A nanobody against an Emcibacter nuclear transport factor 2 family protein

A lysine on one of the target's loops is the landmark of this site, where the nanobody's CDR1 and CDR3 converge. Nearby lie a hydrophobic pocket and a strand facing CDR2. The target is a nuclear transport factor 2 family protein from Emcibacter, possibly a single domain of it.

Target sequence: MTIMTDKNLTETLVALEHRLLEAGATACAATFAELLHDDFVEIGKSGRRFVKSDFPEALSGPAPAVSLSDPELRPVTDTLALLLYTTTVTGRDGHIASQARRSSLWQLTDGRWQMIFHQGTPAGIT

Starting nanobody: QVQLQESGGGLVQPGGSLRLSCTASESISSFDYLGWYRQISGKERELVARINTISGRIDYSDSVKGRFTITRDNTKNTVYLQMNSLKRGDTAVYYCNAEDFDPFRWPNIWGQGTQVTVSS

This is the structural model for those sequences.
């Protein structure tokens, strides 16, 4: 068994978050099928609730640019980790369209990390 | 599912005014963009006016600047488009639009549209 440090695990989960960001931008069903747990739930920054079958959403225009900043890993168990971060969305007009604090709960199942929960909370522009 | 319902379209003479309303089935304060688009017959849908709800910035297309004003009333879940000094070239179907940007999905919601006809 390879022992992962907190730094290595943070980098691993941030890379998976970036894969999900790209999957949303390209409507890539295969990535969501791989990286979301079957029991996945998301509470969006608007307060709306989504489940795995809601992903991907069909594109209705060019995807906005999304950046991830300030990742902070909180290991819960050897198989469960909380990742905290901030997203900044730049809209089609080139200005910030939204900013939110994010929490993702990742579960290691059969040697694979899958997101089982995600929640966004609106943040002010800083 | 969020629904947007437009009203206020109709027939008006050049130089006249109309006020469009768009009422949402949920709070409009939760959306990132609120706006109006139009589709002139034979052309693609184009931006008319858009509010960035976080920054408060308002963008107007060049063709409507100084004549149209977008506003909102969060207590009524309603977005308005005041259209003054209307021209025959403003004849179009006008659509209300709302966008909610989440990182793994971003819904883009449209109303059914309301016809504005500028004719003498």
């Amino acid at each position: 068994m390879t022992i992962m440090t907190d730094k290595n695990l943070t980098e691993t989960l941030v890379a998976l978050e970036h894969r999900l960001l790209e999957a949303g931008a390209t409507a890539c069903a295969a990535t969501f099928a791989e990286l979301l747990h079957d029991d996945f739930v998301e509470i969006g920054k608007s307060g709306r609730r989504f489940v795995k079958s809601d992903f991907p959403e069909a594109l209705s225009g060019p995807a906005p640019a999304v950046s991830l900043s300030d990742p902070e890993l909180r290991p819960v168990t050897d198989t469960l980790a909380l990742l905290l971060y901030t997203t900044t969305v730049t809209g089609r007009d080139g200005h910030i369209a939204s900013q939110a604090r994010r929490s993702s709960l990742w579960q290691l199942t059969d040697g694979r990390w899958q997101m089982i929960f995600h929640q966004g909370t609106p943040a002010g522009i800083t | 599912q969020v629904q947007l319902q437009e009203s206020g379209g109709g027939l008006v003479q050049p130089g006249g005014s109309l006020r469009l309303s768009c009422t949402a089935s949920e709070s409009i304060s939760s959306f990132d963009y609120l706006g109006w688009y139009r589709q002139i017959s034979g052309k693609e849908r184009e931006l008319v006016a858009r509010i960035n709800t976080i920054s408060g910035r308002i963008d107007y297309s060049d063709s409507v600047k100084g004549r149209f004003t977008i506003t909102r009333d969060n207590t009524k879940n309603t977005v308005y488009l005041q259209m003054n000094s209307l021209k025959r070239g403003d004849t179009a179907v006008y659509y209300c639009n709302a966008e909610d940007f989440d990182p793994f999905r971003w819904p883009n919601i449209w109303g059914q549209g309301t016809q504005v006809t500028v004719s003498s």

All structures and binding effects here are computed estimates, untested by experiment. Numbering runs sequentially along each chain, not by an antibody scheme. Swaps are always in the binder, and each step builds on the best design so far.

Step 1 makes D59→Y in CDR2 and E99→T in CDR3, which seems unfavorable to predicted binding. Tyrosine removes a like-charge pairing with target D93 but hardly reaches it, while threonine gives up the salt bridge to target R92. The lost bridge may outweigh the relief. The starting design stays.

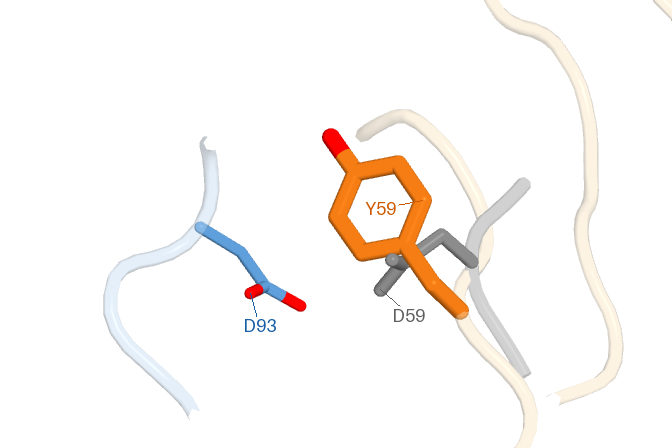
D59→Y beside target D93, with the old side chain gray, the new one orange and target residues blue. Throughout, dashed lines are the polar contacts of just the one model drawn; some don't hold up in repeat predictions, and the text doesn't count them.

Step 2, D100→L and F104→Y in CDR3, gives by the model's reckoning about as good a binder as the start. Leucine trades salt bridges with target K45 and R48 for packing on K45. Tyrosine keeps the pocket formed by target L20, L21, F32, F55, M115 and H118, adding hydrogen bonds to E17 and Y85. Gains and losses may cancel, and neither swap is kept.

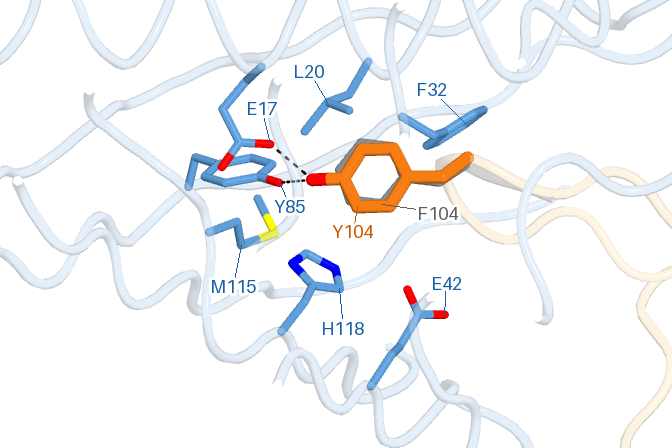
F104→Y among target E17, L20, F32, Y85 and M115.

Step 3 combines D102→K, P103→H, W106→F and P107→Y in CDR3, and predicted affinity decreases. The model cannot place this variant reliably, so its contacts are unknown. Lysine reverses the charge that paired with target R102, and losing both prolines may loosen the loop. All four are dropped.

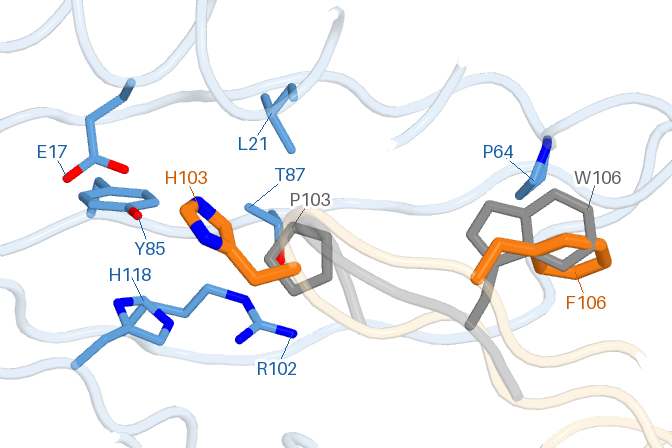
W106→F and P103→H with target L21, P64, R102 and H118.

Step 4 tries S30→N and F31→Y in CDR1, and predicted affinity stays about level. Asparagine moves from target S46 to P122, while tyrosine takes over the S46 contact. This looks like an even exchange, and it is not kept.

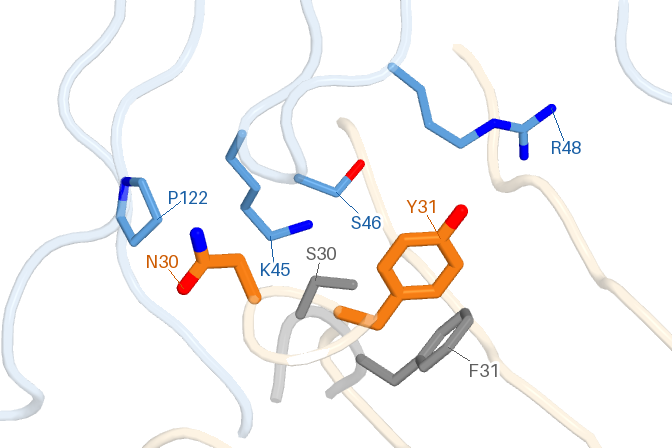
S30→N and F31→Y near target K45, S46, R48 and P122.

Step 5, S30→R with D100→S, appears to weaken modeled binding. Arginine adds a hydrogen bond to the backbone of target S46, but serine loses the salt bridges to target K45 and R48. Unlike leucine earlier, it is probably too small to offer packing in return. The start remains best.

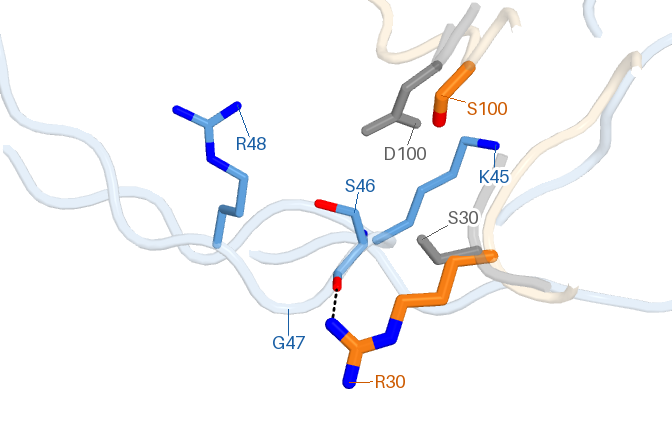
S30→R and D100→S along the target's K45 to R48 stretch.

Step 6, F104→G and R105→G, yields a far weaker binder by the model's reckoning. No trustworthy pose emerges. Glycines can neither fill the hydrophobic pocket nor replace arginine's salt bridge to target E57, and they probably make CDR3 floppier. Both are discarded.

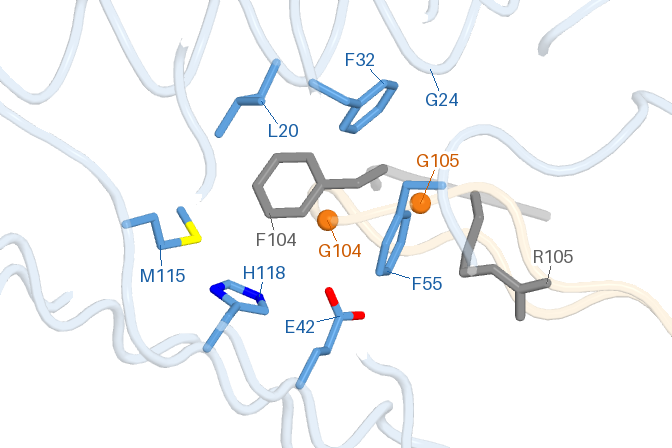
F104→G and R105→G with target L20, G24, F32, F55 and M115.

Step 7 pairs N52→L in CDR2 with P103→A in CDR3, and predicted affinity increases. Leucine loses a hydrogen bond to the backbone of target I96, and alanine keeps target R102 but leaves L21. Elsewhere, binder R50 gains a salt bridge to target D93 and binder I54 reaches target Q99, so the benefit may be indirect. This becomes the best design so far.

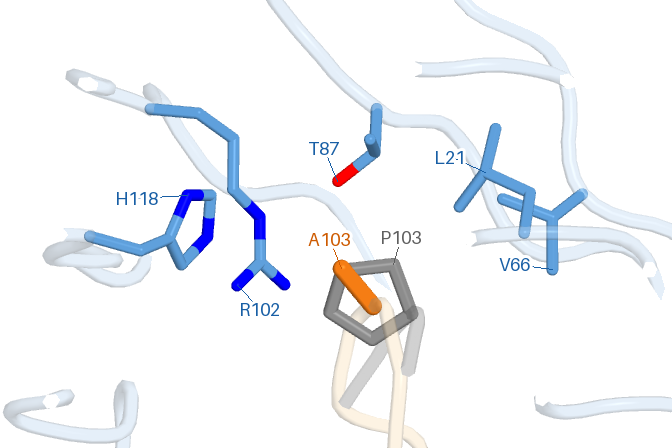
P103→A near target L21, R102 and H118.

Step 8 adds T53→I and I54→L in CDR2, and predicted affinity falls. Position 53 has no stable contact either way. Leucine keeps target S98 and I125 but lets go of I96, A97 and Q99, suggesting a looser fit along that strand. Neither swap is kept.

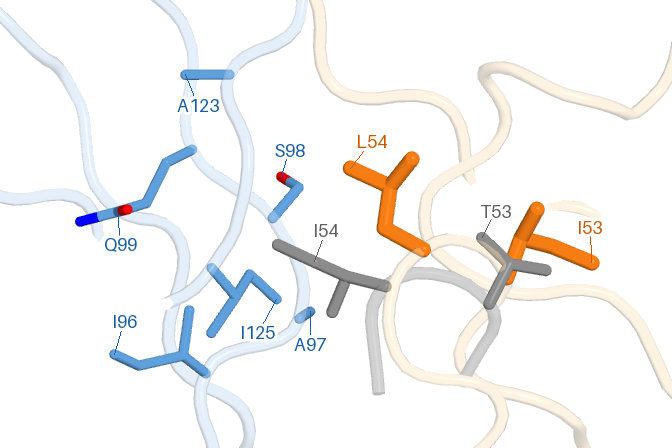
I54→L and T53→I beside target I96 to Q99 and I125.

Step 9, S30→T with I54→L, seems inconsequential for predicted binding. Threonine adds a backbone hydrogen bond to target K45, and leucine lies against target A97, S98, G124 and I125. Either isoleucine at 53 was the previous step's liability or threonine compensates here. The step 7 design stands.

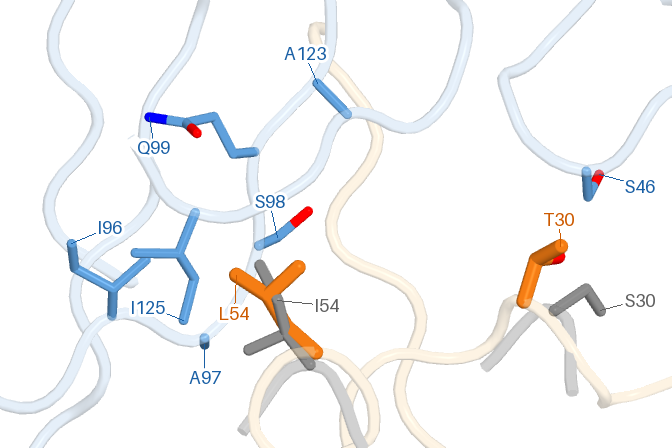
I54→L and S30→T with target S46, A97, S98 and I125.

Step 10 makes E26→D, L52→W, R57→F and N108→R, and the model reckons the variant a weaker binder. The shorter aspartate loses a salt bridge to target R48, and phenylalanine cannot keep the hydrogen bond to target H95. Tryptophan meets target A97 and arginine stays on target S60, apparently without repaying those losses. The set is dropped.

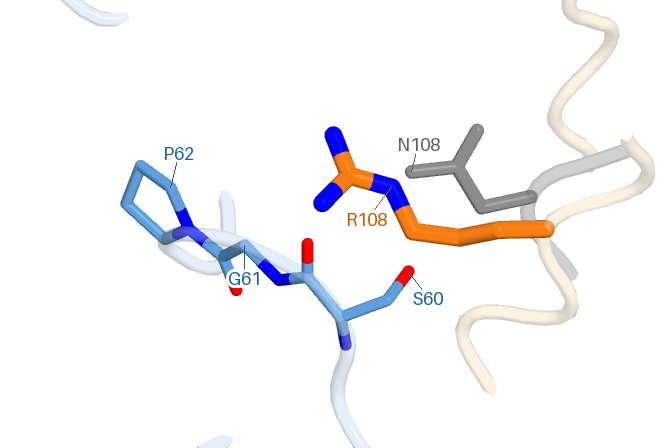
N108→R beside target S60, G61 and P62.

Step 11 tries S30→T and R57→H, and predicted affinity is lower than for the best design so far. Threonine again bonds through its backbone to target K45. Histidine touches target H95 without arginine's hydrogen bond, and binder F101 slips off target P64 and A97. Either loss could matter, and the pair is not kept.

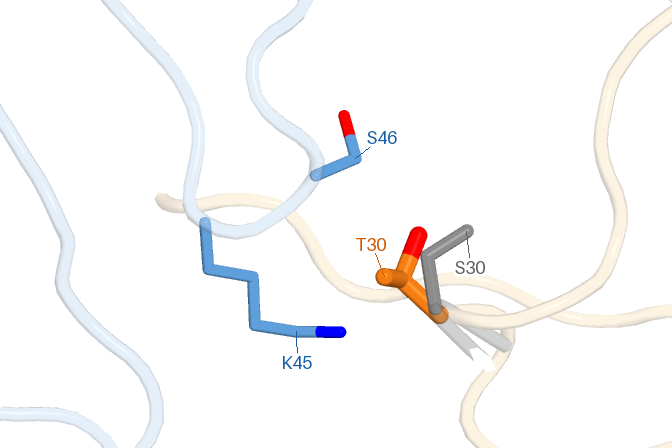
S30→T next to target K45 and S46.

Step 12 combines Y33→F, I54→L and D102→E, and predicted affinity rises. Phenylalanine extends from target A97 to P64, V89 and G91, a largely nonpolar patch. Leucine 54 forms a backbone-to-backbone hydrogen bond with target A97. Glutamate gives up the salt bridge to target R102, but its longer side chain rests on target G44 and F50 and hydrogen-bonds to S46. The credit cannot be divided, and all three carry forward.

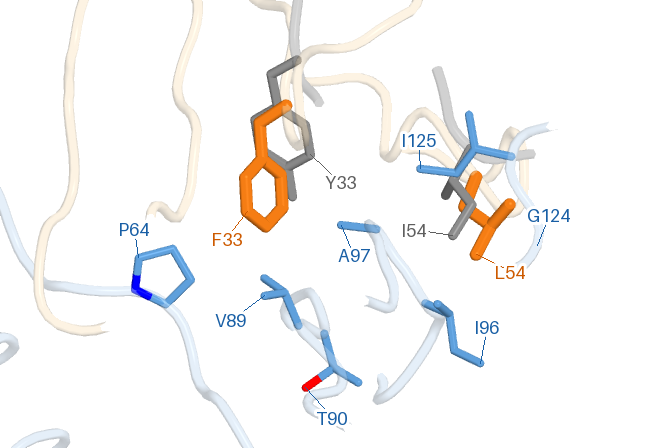
I54→L and Y33→F with target P64, V89, I96, A97 and G124.

Step 13, A103→D and R105→W in CDR3, appears strongly unfavorable to modeled binding. Aspartate gains a salt bridge to target R102 and a hydrogen bond to H118, but presses its charge against target E42, which binder E102 already approaches. Tryptophan keeps target F50 and F55 while losing the E57 salt bridge. Crowded negative charge is a plausible cause, and the step 12 design stays.

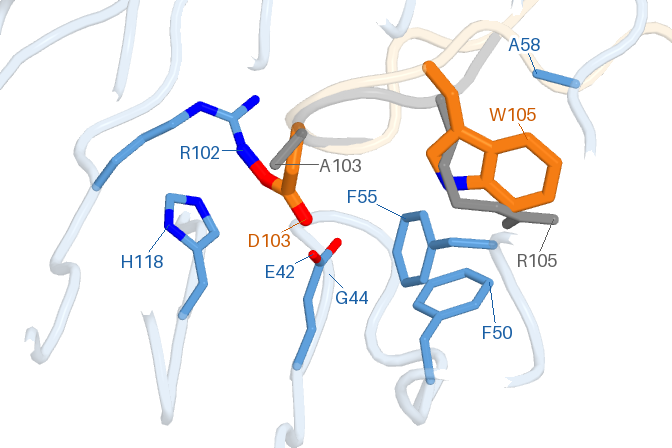
A103→D and R105→W among target E42, F50, F55, R102 and H118.

Step 14 makes S30→T, F31→L, R57→H and D100→I, giving a stronger binder by the model's reckoning. Threonine engages target K45 and P122, and leucine only grazes target A97. Isoleucine replaces the salt bridge to target K45 with packing, plausibly on the lysine's carbon chain. Unlike in step 11, histidine keeps the hydrogen bond to target H95, so its fit seems to depend on context. All four are kept.

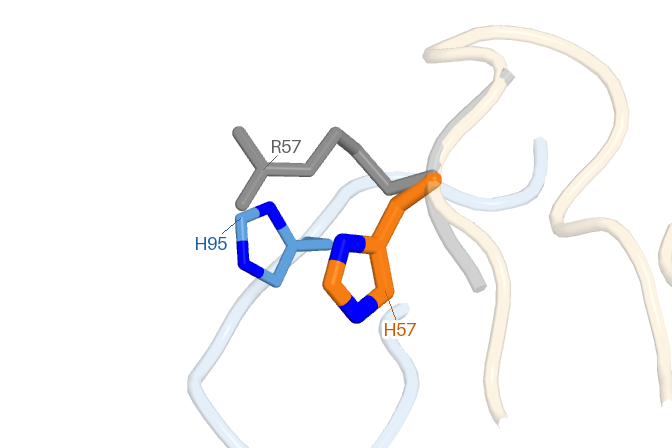
R57→H against target H95.

Step 15 brings W106→L and N108→E to CDR3, and predicted affinity increases. Leucine touches only target P64, where tryptophan also covered A63, V66 and V89, and glutamate settles on target P62. Binder F101 regains target P64, but the contacts do not clearly explain the gain. This is the new best design so far.

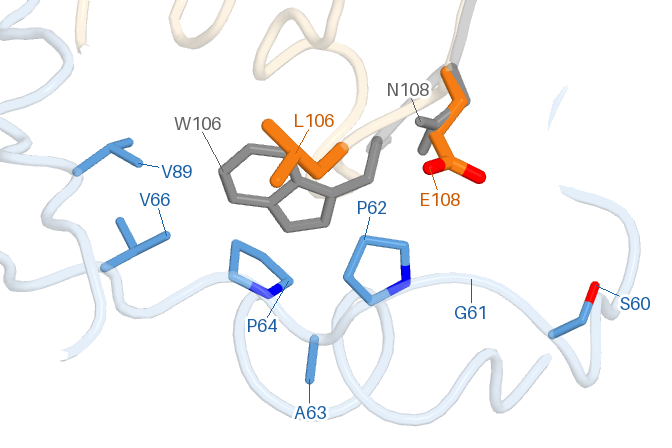
W106→L and N108→E along target S60 to P64, with V66 and V89.

Step 16 tries D32→N, F104→Y, R105→L and L106→I, and predicted affinity drops sharply. Tyrosine bonds to target E17 and Y85 as in step 2, leucine moves onto target F50 and F55, and isoleucine adds target L59. However, asparagine forfeits the salt bridge to target K45, and binder F33 leaves target G91 and A97. These losses may dominate, and the set is dropped.

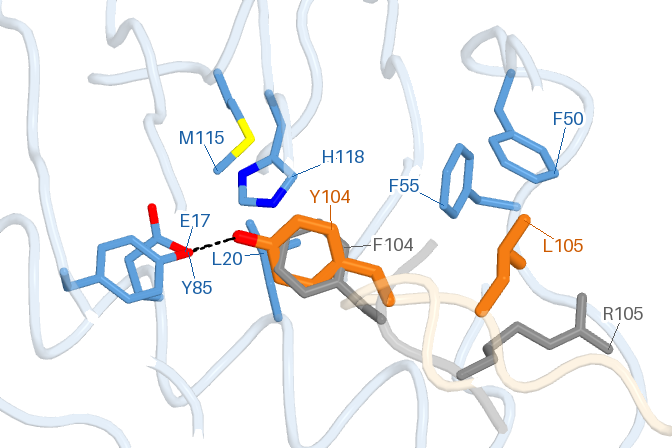
F104→Y and R105→L with target E17, L20, F50, F55 and Y85.

Step 17, F33→L, F101→D and F104→K, seems highly unfavorable to predicted binding. The model finds no dependable pose. Three aromatic rings disappear, and charges replace those that lay against target V66 and V89 and in the hydrophobic pocket, where burial is probably costly. None is kept.

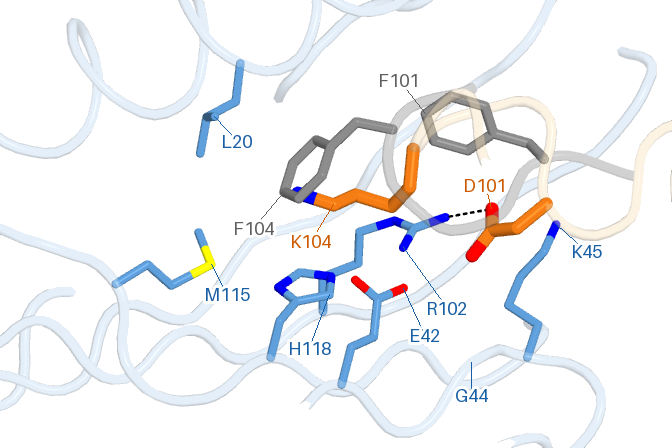
F104→K and F101→D with target L20, E42, K45, R102 and M115.

The best design overall is that of step 15, carrying the swaps from steps 7, 12, 14 and 15. It is predicted to bind far better than the start, with a confidently modeled interface.

Final nanobody: QVQLQESGGGLVQPGGSLRLSCTASESISTLDFLGWYRQISGKERELVARILTLSGHIDYSDSVKGRFTITRDNTKNTVYLQMNSLKRGDTAVYYCNAEIFEAFRLPEIWGQGTQVTVSS

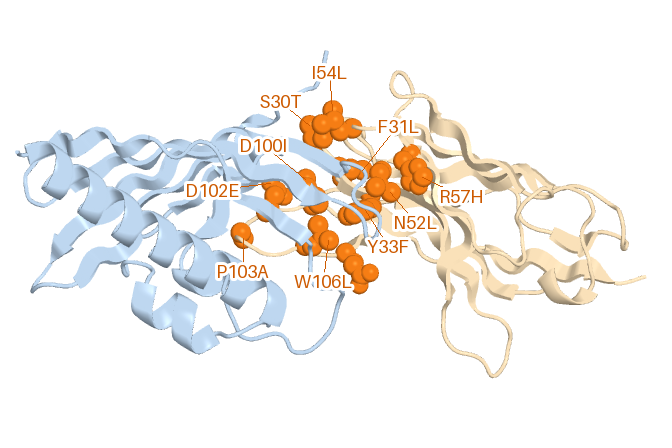
The final complex, with the target pale blue, the binder pale orange and side chains that differ from the start as orange spheres.

The predictions favor a hydrophobic CDR3 core: an aromatic ring at binder 104 in the pocket of target L20, L21, F32, F55 and M115, and phenylalanine at binder 101 against target P64, V66 and V89. Around the target's K45 loop, they favor threonine at binder 30, aspartate at 32, isoleucine at 100 and glutamate at 102. Along the target's G91 to Q99 stretch, they favor phenylalanine at binder 33, leucines at 52 and 54, and a hydrogen bond from 57 to target H95. Alanine suits binder 103, with leucine at 106 and glutamate at 108 beside the target's prolines. Because the swaps came in groups, these preferences are inferences. The predictions argue against charges at binder 101 and 104, glycines at 104 and 105, another acid near target E42, and giving up salt bridges with nothing in return.